The surface covered by the binder has two main parts: an exposed, largely hydrophobic strand, and a helical face bearing tryptophans, with basic residues at its edges. It belongs to a CoA-binding protein from Actinomycetes, and the binder is an 89-residue miniprotein.

Target sequence: MIFSDPASVAVVGASDDPAKWGHWLARGALTGRDRRAVHLVNRGGGSVLSHPTVRSLSELAEAPELVVLAVPAAHVPAVVDEALAVGVRGFVGIPSGIDDRVIGRIREAGARLLGPNCLGVFDAATS

Starting binder sequence: GKTFTVTDENGDELITIVVTIDKDGNVILTVTDDDGNTETFTVDPEDIIDMPDDDDAAPPAVIFKTKKRTFNLFLYLKNGLYVLSLLIL

Computed backbone of the complex, before any changes:
Amino acid sequence: MIFSDPASVAVVGASDDPAKWGHWLARGALTGRDRRAVHLVNRGGGSVLSHPTVRSLSELAEAPELVVLAVPAAHVPAVVDEALAVGVRGFVGIPSGIDDRVIGRIREAGARLLGPNCLGVFDAATS
Amino acid sequence: GKTFTVTDENGDELITIVVTIDKDGNVILTVTDDDGNTETFTVDPEDIIDMPDDDDAAPPAVIFKTKKRTFNLFLYLKNGLYVLSLLIL
Repeated sequence: MIFSDPASVAVVGASDDPAKWGHWLARGALTGRDRRAVHLVNRGGGSVLSHPTVRSLSELAEAPELVVLAVPAAHVPAVVDEALAVGVRGFVGIPSGIDDRVIGRIREAGARLLGPNCLGVFDAATS
Repeated sequence: GKTFTVTDENGDELITIVVTIDKDGNVILTVTDDDGNTETFTVDPEDIIDMPDDDDAAPPAVIFKTKKRTFNLFLYLKNGLYVLSLLIL
């Protein structure tokens, strides 16, 4: 199952900035690098979390099985189009507000998109 | 405390998260996997803020790793309540 045990993961929007989703998702993905190939994608290049980055998904020798979209919603359409073109079939979407037409393109390609799961809410007072 | 159970698509338990709040207001996350491995994480209430307006900004996160999966737990405020959200990689 590509969402539960992917052979490769690319985090698009990987960042050293701890205020960004791409920071925490890159850290999380890197914890699994003994189990799978992990790619960090950052348009600016260089390193993130002392790991080398590629500037785009098309620089990878093989399509990753799973792409984590840790970029603003406005950037998602272009990343999805590039990912689908190289053969990616699994997406994890972080931002709210991903355009419904992009979601439609993912489904039409036979790919799947998942988002974060809200487990629940609780009172700030002692429960 | 409050308990959240995370299951896979077949309903099999992956992890259990027990949330408690101590006398100083710290949020304590105790995460246990299906093998009984347990980790405890303490989140300072000053770090728990409203979800940022920037759509690539992240709330405070905790990372719990099992043999097969990484669980990214996010803790933030919404309408005066703590919200716990999860992304599995």

At the outset, the binder's last strand pairs with the target's strand from Asn117 to Phe122, and hydrophobic binder side chains gather around Leu119 and Phe122. An acidic binder loop meets target Lys20 and Trp21, while two further strands cross the helix toward target Thr31 and Arg35.

All structures here are computed, and changes in binding come from a prediction model's scoring of each interface, not from measurement. Each candidate is compared with its parent, the best design up to that point.

## Candidate 1: Phe4 and Ala57

F4R+A57R is predicted to weaken binding, and the starting design remains the parent. There, binder Phe4 lies against target Leu119, Gly120 and Phe122, and the backbone of Ala57 hydrogen-bonds to target Trp21. The candidate has no reliable pose, so its contacts are unknown. A charged arginine is plausibly a poor occupant of Phe4's hydrophobic site, though either mutation could be responsible.

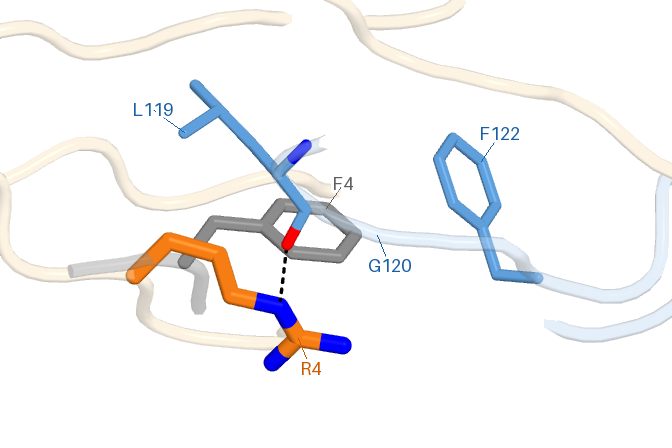
F4R beside target Leu119, Gly120 and Phe122, with the old side chain in gray, the new one in orange and target residues in blue. In every panel, a dashed line is a polar contact in that particular model; the text goes by what most predictions agree on, which may be fewer bonds.

## Candidate 2: Ile21 and Arg69

I21F+R69Y leaves predicted binding about the same and is not kept. Binder Phe21 touches target Phe122 and Ala124 just as isoleucine does, suggesting room for a larger hydrophobic group. Tyr69 rests on target Ile2, whereas arginine only grazes Ser4 and Arg35. Elsewhere, binder Gly1 loses a backbone hydrogen bond to target Ser127.

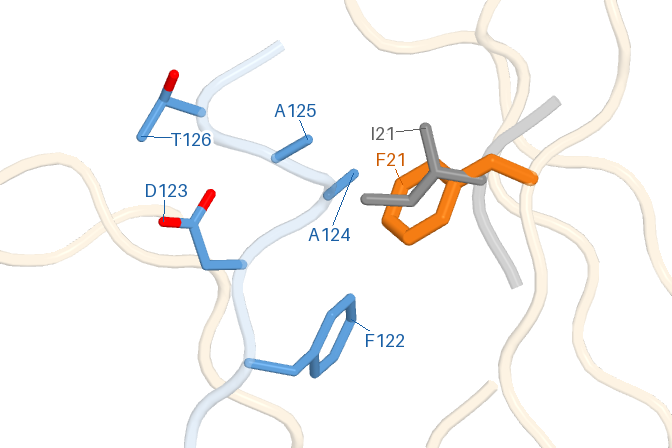
I21F beside the target stretch from Phe122 to Thr126.

## Candidate 3: Pro60 and Lys65

P60M+K65E is predicted to strengthen binding and becomes the parent. Binder Lys65 places a positive charge near target Arg35. Glutamate removes that repulsion and still touches target Thr31, although the hydrogen bond to its backbone is lost. Neither residue at position 60 makes steady contact with the target. Charge relief is thus the likelier explanation, but an effect of methionine on the binder's own shape cannot be excluded.

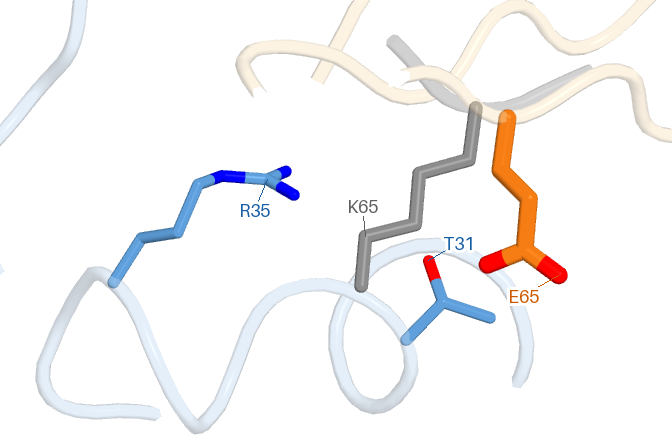
K65E beside target Thr31 and Arg35.

## Candidate 4: Pro59 and Arg69

P59D+R69K is predicted to impair binding severely and is discarded. No dependable pose emerges. In the parent, binder Pro59 sits against target Trp21, while Arg69 hardly reaches the target. Arginine to lysine preserves charge, so suspicion falls on the aspartate, which replaces a rigid, nonpolar ring with a carboxylate beside the indole.

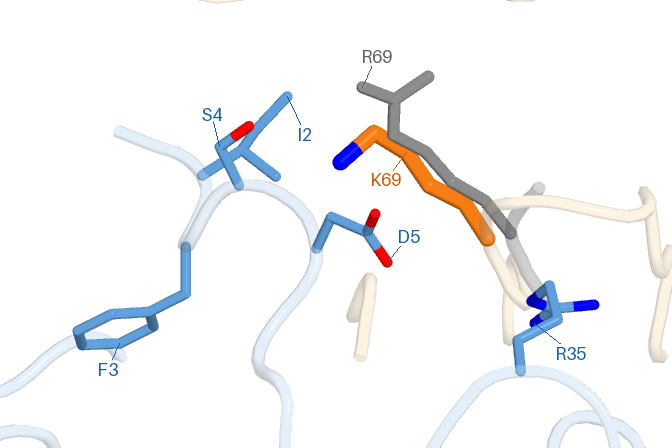
R69K, laid onto the parent's pose, near target Ile2, Phe3, Ser4, Asp5 and Arg35.

## Candidate 5: Val6 and Phe74

V6I+F74L is far inferior by the score, and the parent stands. Binder Val6 normally contacts target Leu119, and Phe74 contacts target Trp21. Both mutations preserve hydrophobicity, yet the model cannot place this candidate with confidence. Shape may matter here: leucine lacks a flat aromatic face to offer the tryptophan, and isoleucine's extra carbon might crowd Leu119.

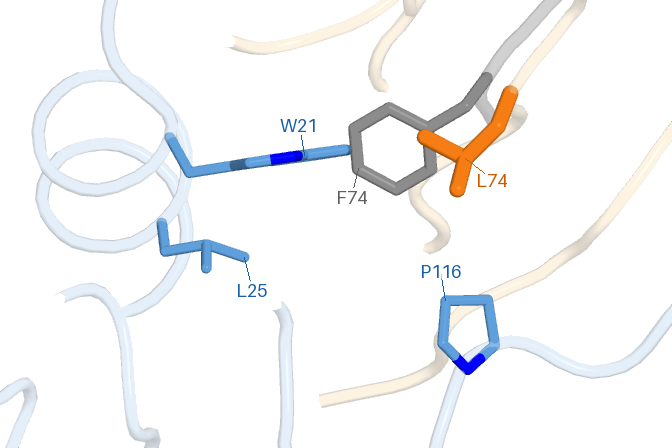
F74L beside target Trp21, Leu25 and Pro116.

## Candidate 6: Pro59 and Leu81

P59I+L81E is predicted to be harmful and is set aside. Binder Ile59 retains the contact with target Trp21, although Met51 loses its own. Leu81 lies on target Val121 and Asp123, whereas Glu81 only brushes Val121 and Phe122. A carboxylate may be repelled by Asp123, and the loss of proline's backbone constraint could add to the cost.

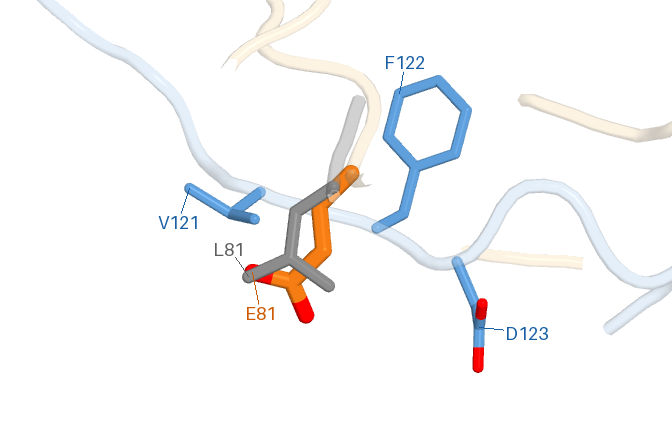
L81E beside target Val121, Phe122 and Asp123.

## Candidate 7: Met51 and Tyr82

With M51S+Y82I, binding is predicted to weaken, so the parent is retained. Binder Met51 reaches target Trp21, but the short, polar serine makes no lasting contact. Ile82 preserves tyrosine's backbone hydrogen bond to target Phe122 and its contacts with Phe122 and Ala124. Around it, however, binder Phe4, Ile21 and Leu75 all lose touch with Phe122, while Lys2 and Leu81 gain it. Thinner cover on either aromatic ring could explain the decline.

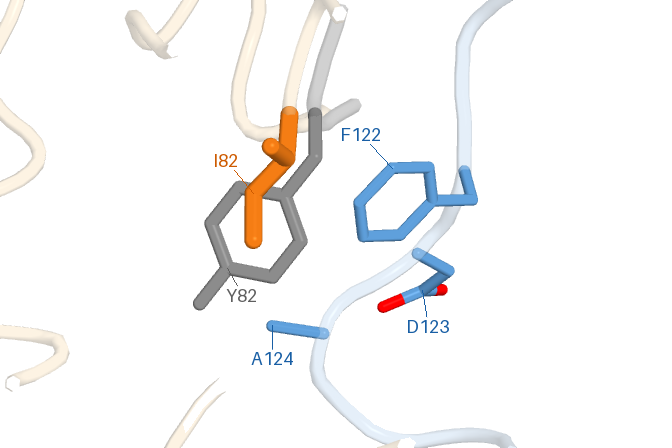
Y82I beside target Phe122, Asp123 and Ala124.

## Candidate 8: Phe4 and Leu89

F4Y+L89V is predicted to weaken binding greatly and is not adopted. Binder Tyr4 keeps target Leu119 and Gly120 but loses Phe122, perhaps because its hydroxyl is awkward in a nonpolar site. The shorter Val89 keeps target Ala29 and a backbone hydrogen bond to Arg36, but no longer reaches Leu25. Each mutation therefore gives up hydrophobic contact, and their costs cannot be separated.

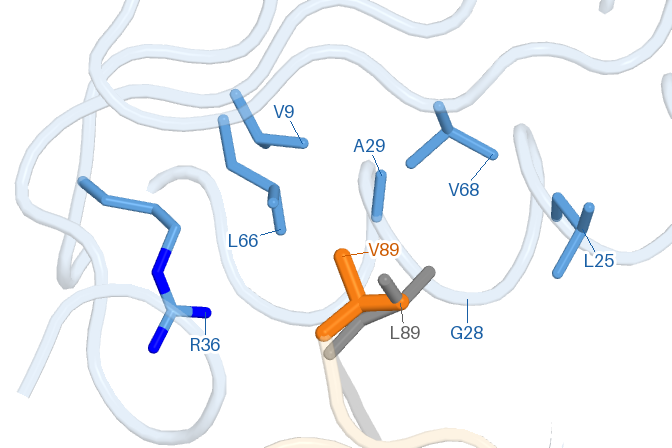
L89V among target Val9, Leu25, Gly28, Ala29, Arg36, Leu66 and Val68.

## Candidate 9: Ile21 and Leu75

The pair I21T+L75Q is predicted to be very harmful, leaving the parent in place. Binder Ile21 and Leu75 both help enclose target Phe122, and neither polar replacement holds a steady contact with the target. Binder Val27 also comes away from the ring. Dismantling much of this hydrophobic cluster at once is the probable cause.

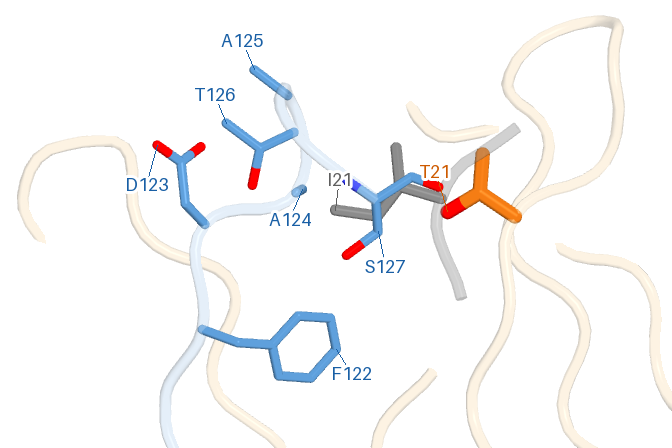
I21T beside the target stretch from Phe122 to Ser127.

## Candidate 10: Gly1 and Leu81

G1Y+L81N is inferior by the score and goes no further. Binder Gly1 only skims target Ser127, and tyrosine finds no steady partner there. Asn81 still touches target Val121 but exchanges Asp123 for Phe122, while binder Lys2 loses its hydrogen bond to the Val121 backbone. A short amide may cover this part of the strand less well than leucine.

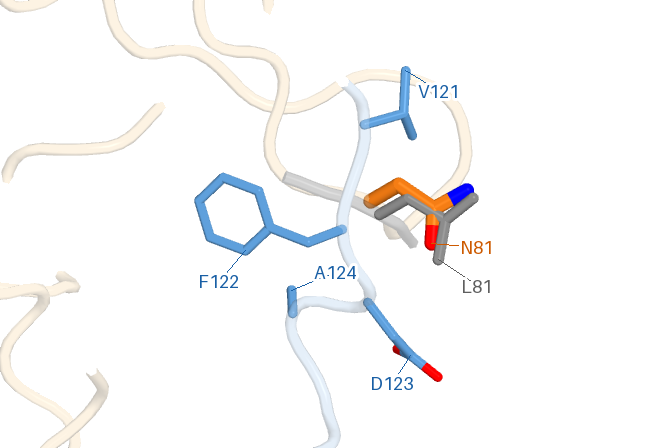
L81N beside target Val121, Phe122, Asp123 and Ala124.

## Candidate 11: Pro59 and Leu84

P59A+L84M is predicted to impair binding and is dropped. Binder Met84 reproduces leucine's backbone hydrogen bonds to target Leu119 and Gly120, along with its packing against Leu119. Ala59 makes only glancing contact with target Trp21 and Trp24. The clearer loss is thus at position 59, where proline probably supplies both nonpolar surface and rigidity.

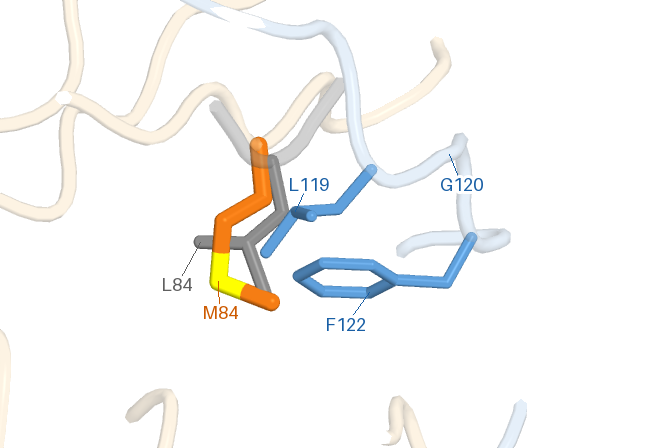
L84M beside target Leu119, Gly120 and Phe122.

## Candidate 12: Leu81 and Tyr82

L81W+Y82V is predicted to be harmless but no real gain, so the parent continues. Binder Trp81 spans target Val121, Phe122 and Asp123, adding Phe122 to leucine's contacts. Val82 keeps the backbone hydrogen bond and packing with Phe122 but loses Ala124, and binder Ile21 and Leu75 slip off Phe122. More coverage at position 81 may offset less around position 82.

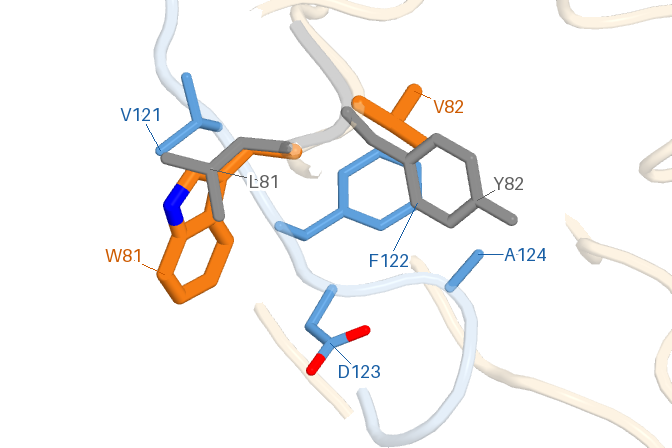
L81W and Y82V beside target Val121, Phe122, Asp123 and Ala124.

## Candidate 13: Glu9 and Pro59

For E9L+P59I, binding is predicted to weaken sharply, and neither mutation is kept. The parent's Glu9 touches target Met1 and its Pro59 touches target Trp21, but the candidate's pose is too uncertain to read. P59I also appears in candidate 6, which retains a pose and declines less. That contrast suggests a cost to replacing Glu9 with a hydrophobic residue, although the two candidates also differ at position 81.

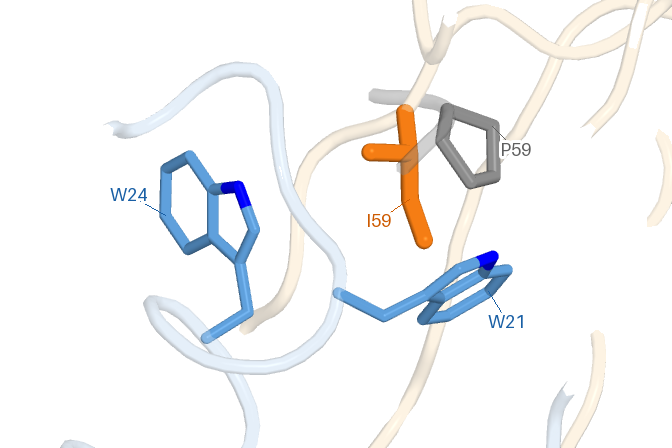
P59I beside target Trp21 and Trp24.

## Candidate 14: Ile21 and Asp55

I21K+D55L is predicted to be harmful, and the parent is unchanged. Binder Lys21 abandons target Phe122 to hydrogen-bond with the Ala124 backbone and touch Ser127, and Val27 leaves Phe122 as well. Asp55 lies against target Pro72 and Pro95 and hydrogen-bonds to the Ala73 backbone. Leucine forfeits that bond while extending to target Trp21, Ala70, Val71 and Ile94. The wider contact apparently fails to repay the lost bond, the eroded Phe122 cluster, or both.

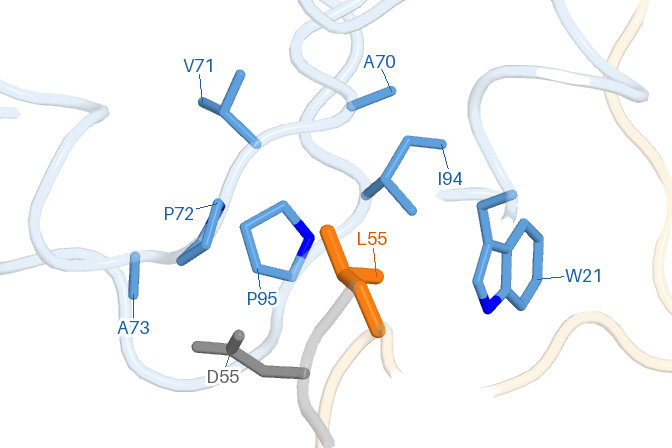
D55L among target Trp21, Ala70, Val71, Pro72, Ala73, Ile94 and Pro95.

## Candidate 15: Leu86 and Leu87

L86V+L87V is predicted to improve binding and is carried forward as the parent. Binder Val86 retains the backbone hydrogen bond to target Asn117 and the contact with Leu119. Val87 keeps target Leu25 and Val92 and adds Pro116. Valine's branched side chain favors an extended backbone, so the pair may steady the strand that joins the target. Farther away, binder Glu9 leaves target Met1 and forms hydrogen bonds with Phe3 and Ser4.

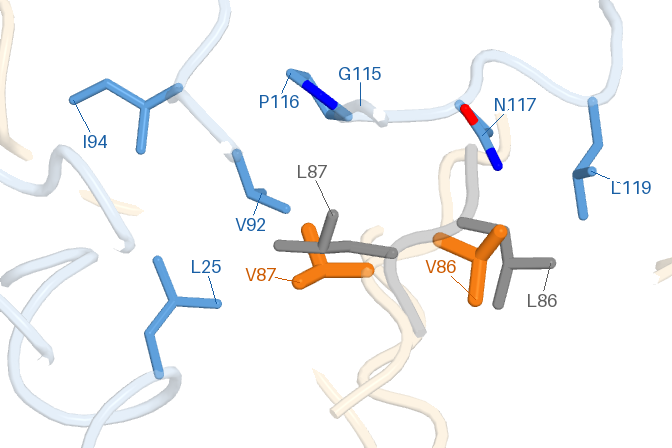
L86V and L87V near target Leu25, Val92, Ile94, Pro116, Asn117 and Leu119.

## Candidate 16: Leu81 and Ser85

L81R+S85V is superior by the score, and both mutations are kept. Binder Arg81 stretches over target Val121, Phe122 and Asp123. Its long side chain offers coverage like tryptophan's, and its charge may suit Asp123, although no salt bridge is seen there. Val85, like serine, touches the target only lightly and may act by favoring the strand. Salt bridges also appear from binder Asp54 to target Lys20 and from Glu65 to target Arg35, so the gain cannot be assigned to one site.

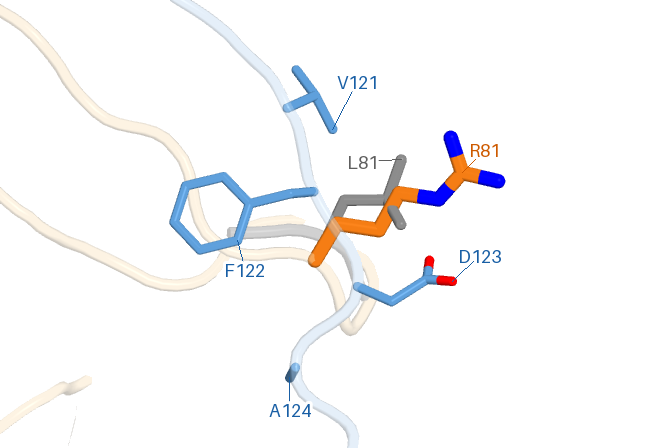
L81R beside target Val121, Phe122, Asp123 and Ala124.

## The resulting design

Candidate 16 is the best overall. It carries P60M+K65E+L81R+S85V+L86V+L87V, has a confidently modelled interface, and is far superior to the starting design by the score.

Final binder sequence: GKTFTVTDENGDELITIVVTIDKDGNVILTVTDDDGNTETFTVDPEDIIDMPDDDDAAPMAVIFETKKRTFNLFLYLKNGRYVLVVVIL

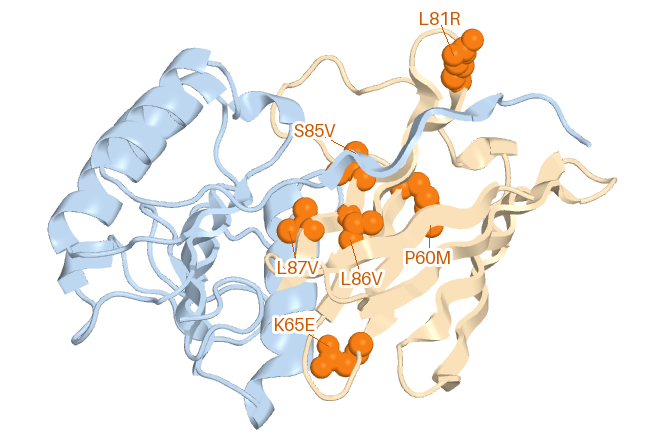
The whole final complex, with the target in pale blue, the binder in pale orange and side chains that differ from the start as orange spheres.

## What the target wants

Since every candidate changes two residues, preferences at single positions are inferences. The predictions favor a binder strand whose positions 82, 84 and 86 pair with the target backbone from Asn117 to Phe122, with valines at 85 to 87. Around target Leu119 and Phe122 they favor nonpolar cover from binder Phe4, Val6, Val19, Tyr82 and Leu84. Binder positions 21 and 75 also fare best when hydrophobic, even though neither contacts Phe122 in the final model.

On the helical face, the predictions favor keeping binder Pro59 and Phe74 against target Trp21, and Leu89 long enough to reach target Leu25. At the edges they favor complementary charge: binder Asp54 and Asp56 by target Lys20, Glu65 by Arg35, and the long, basic Arg81 by Asp123. Binder Glu9 and Asp55 supply hydrogen bonds to the target's backbone.

The changes to avoid, by these predictions, are polar or charged groups in the cluster around target Phe122, like charges beside target Arg35 or Asp123, and replacement of binder Pro59. Even a conservative mutation deserves caution where it alters the fit against one of the target's aromatic rings.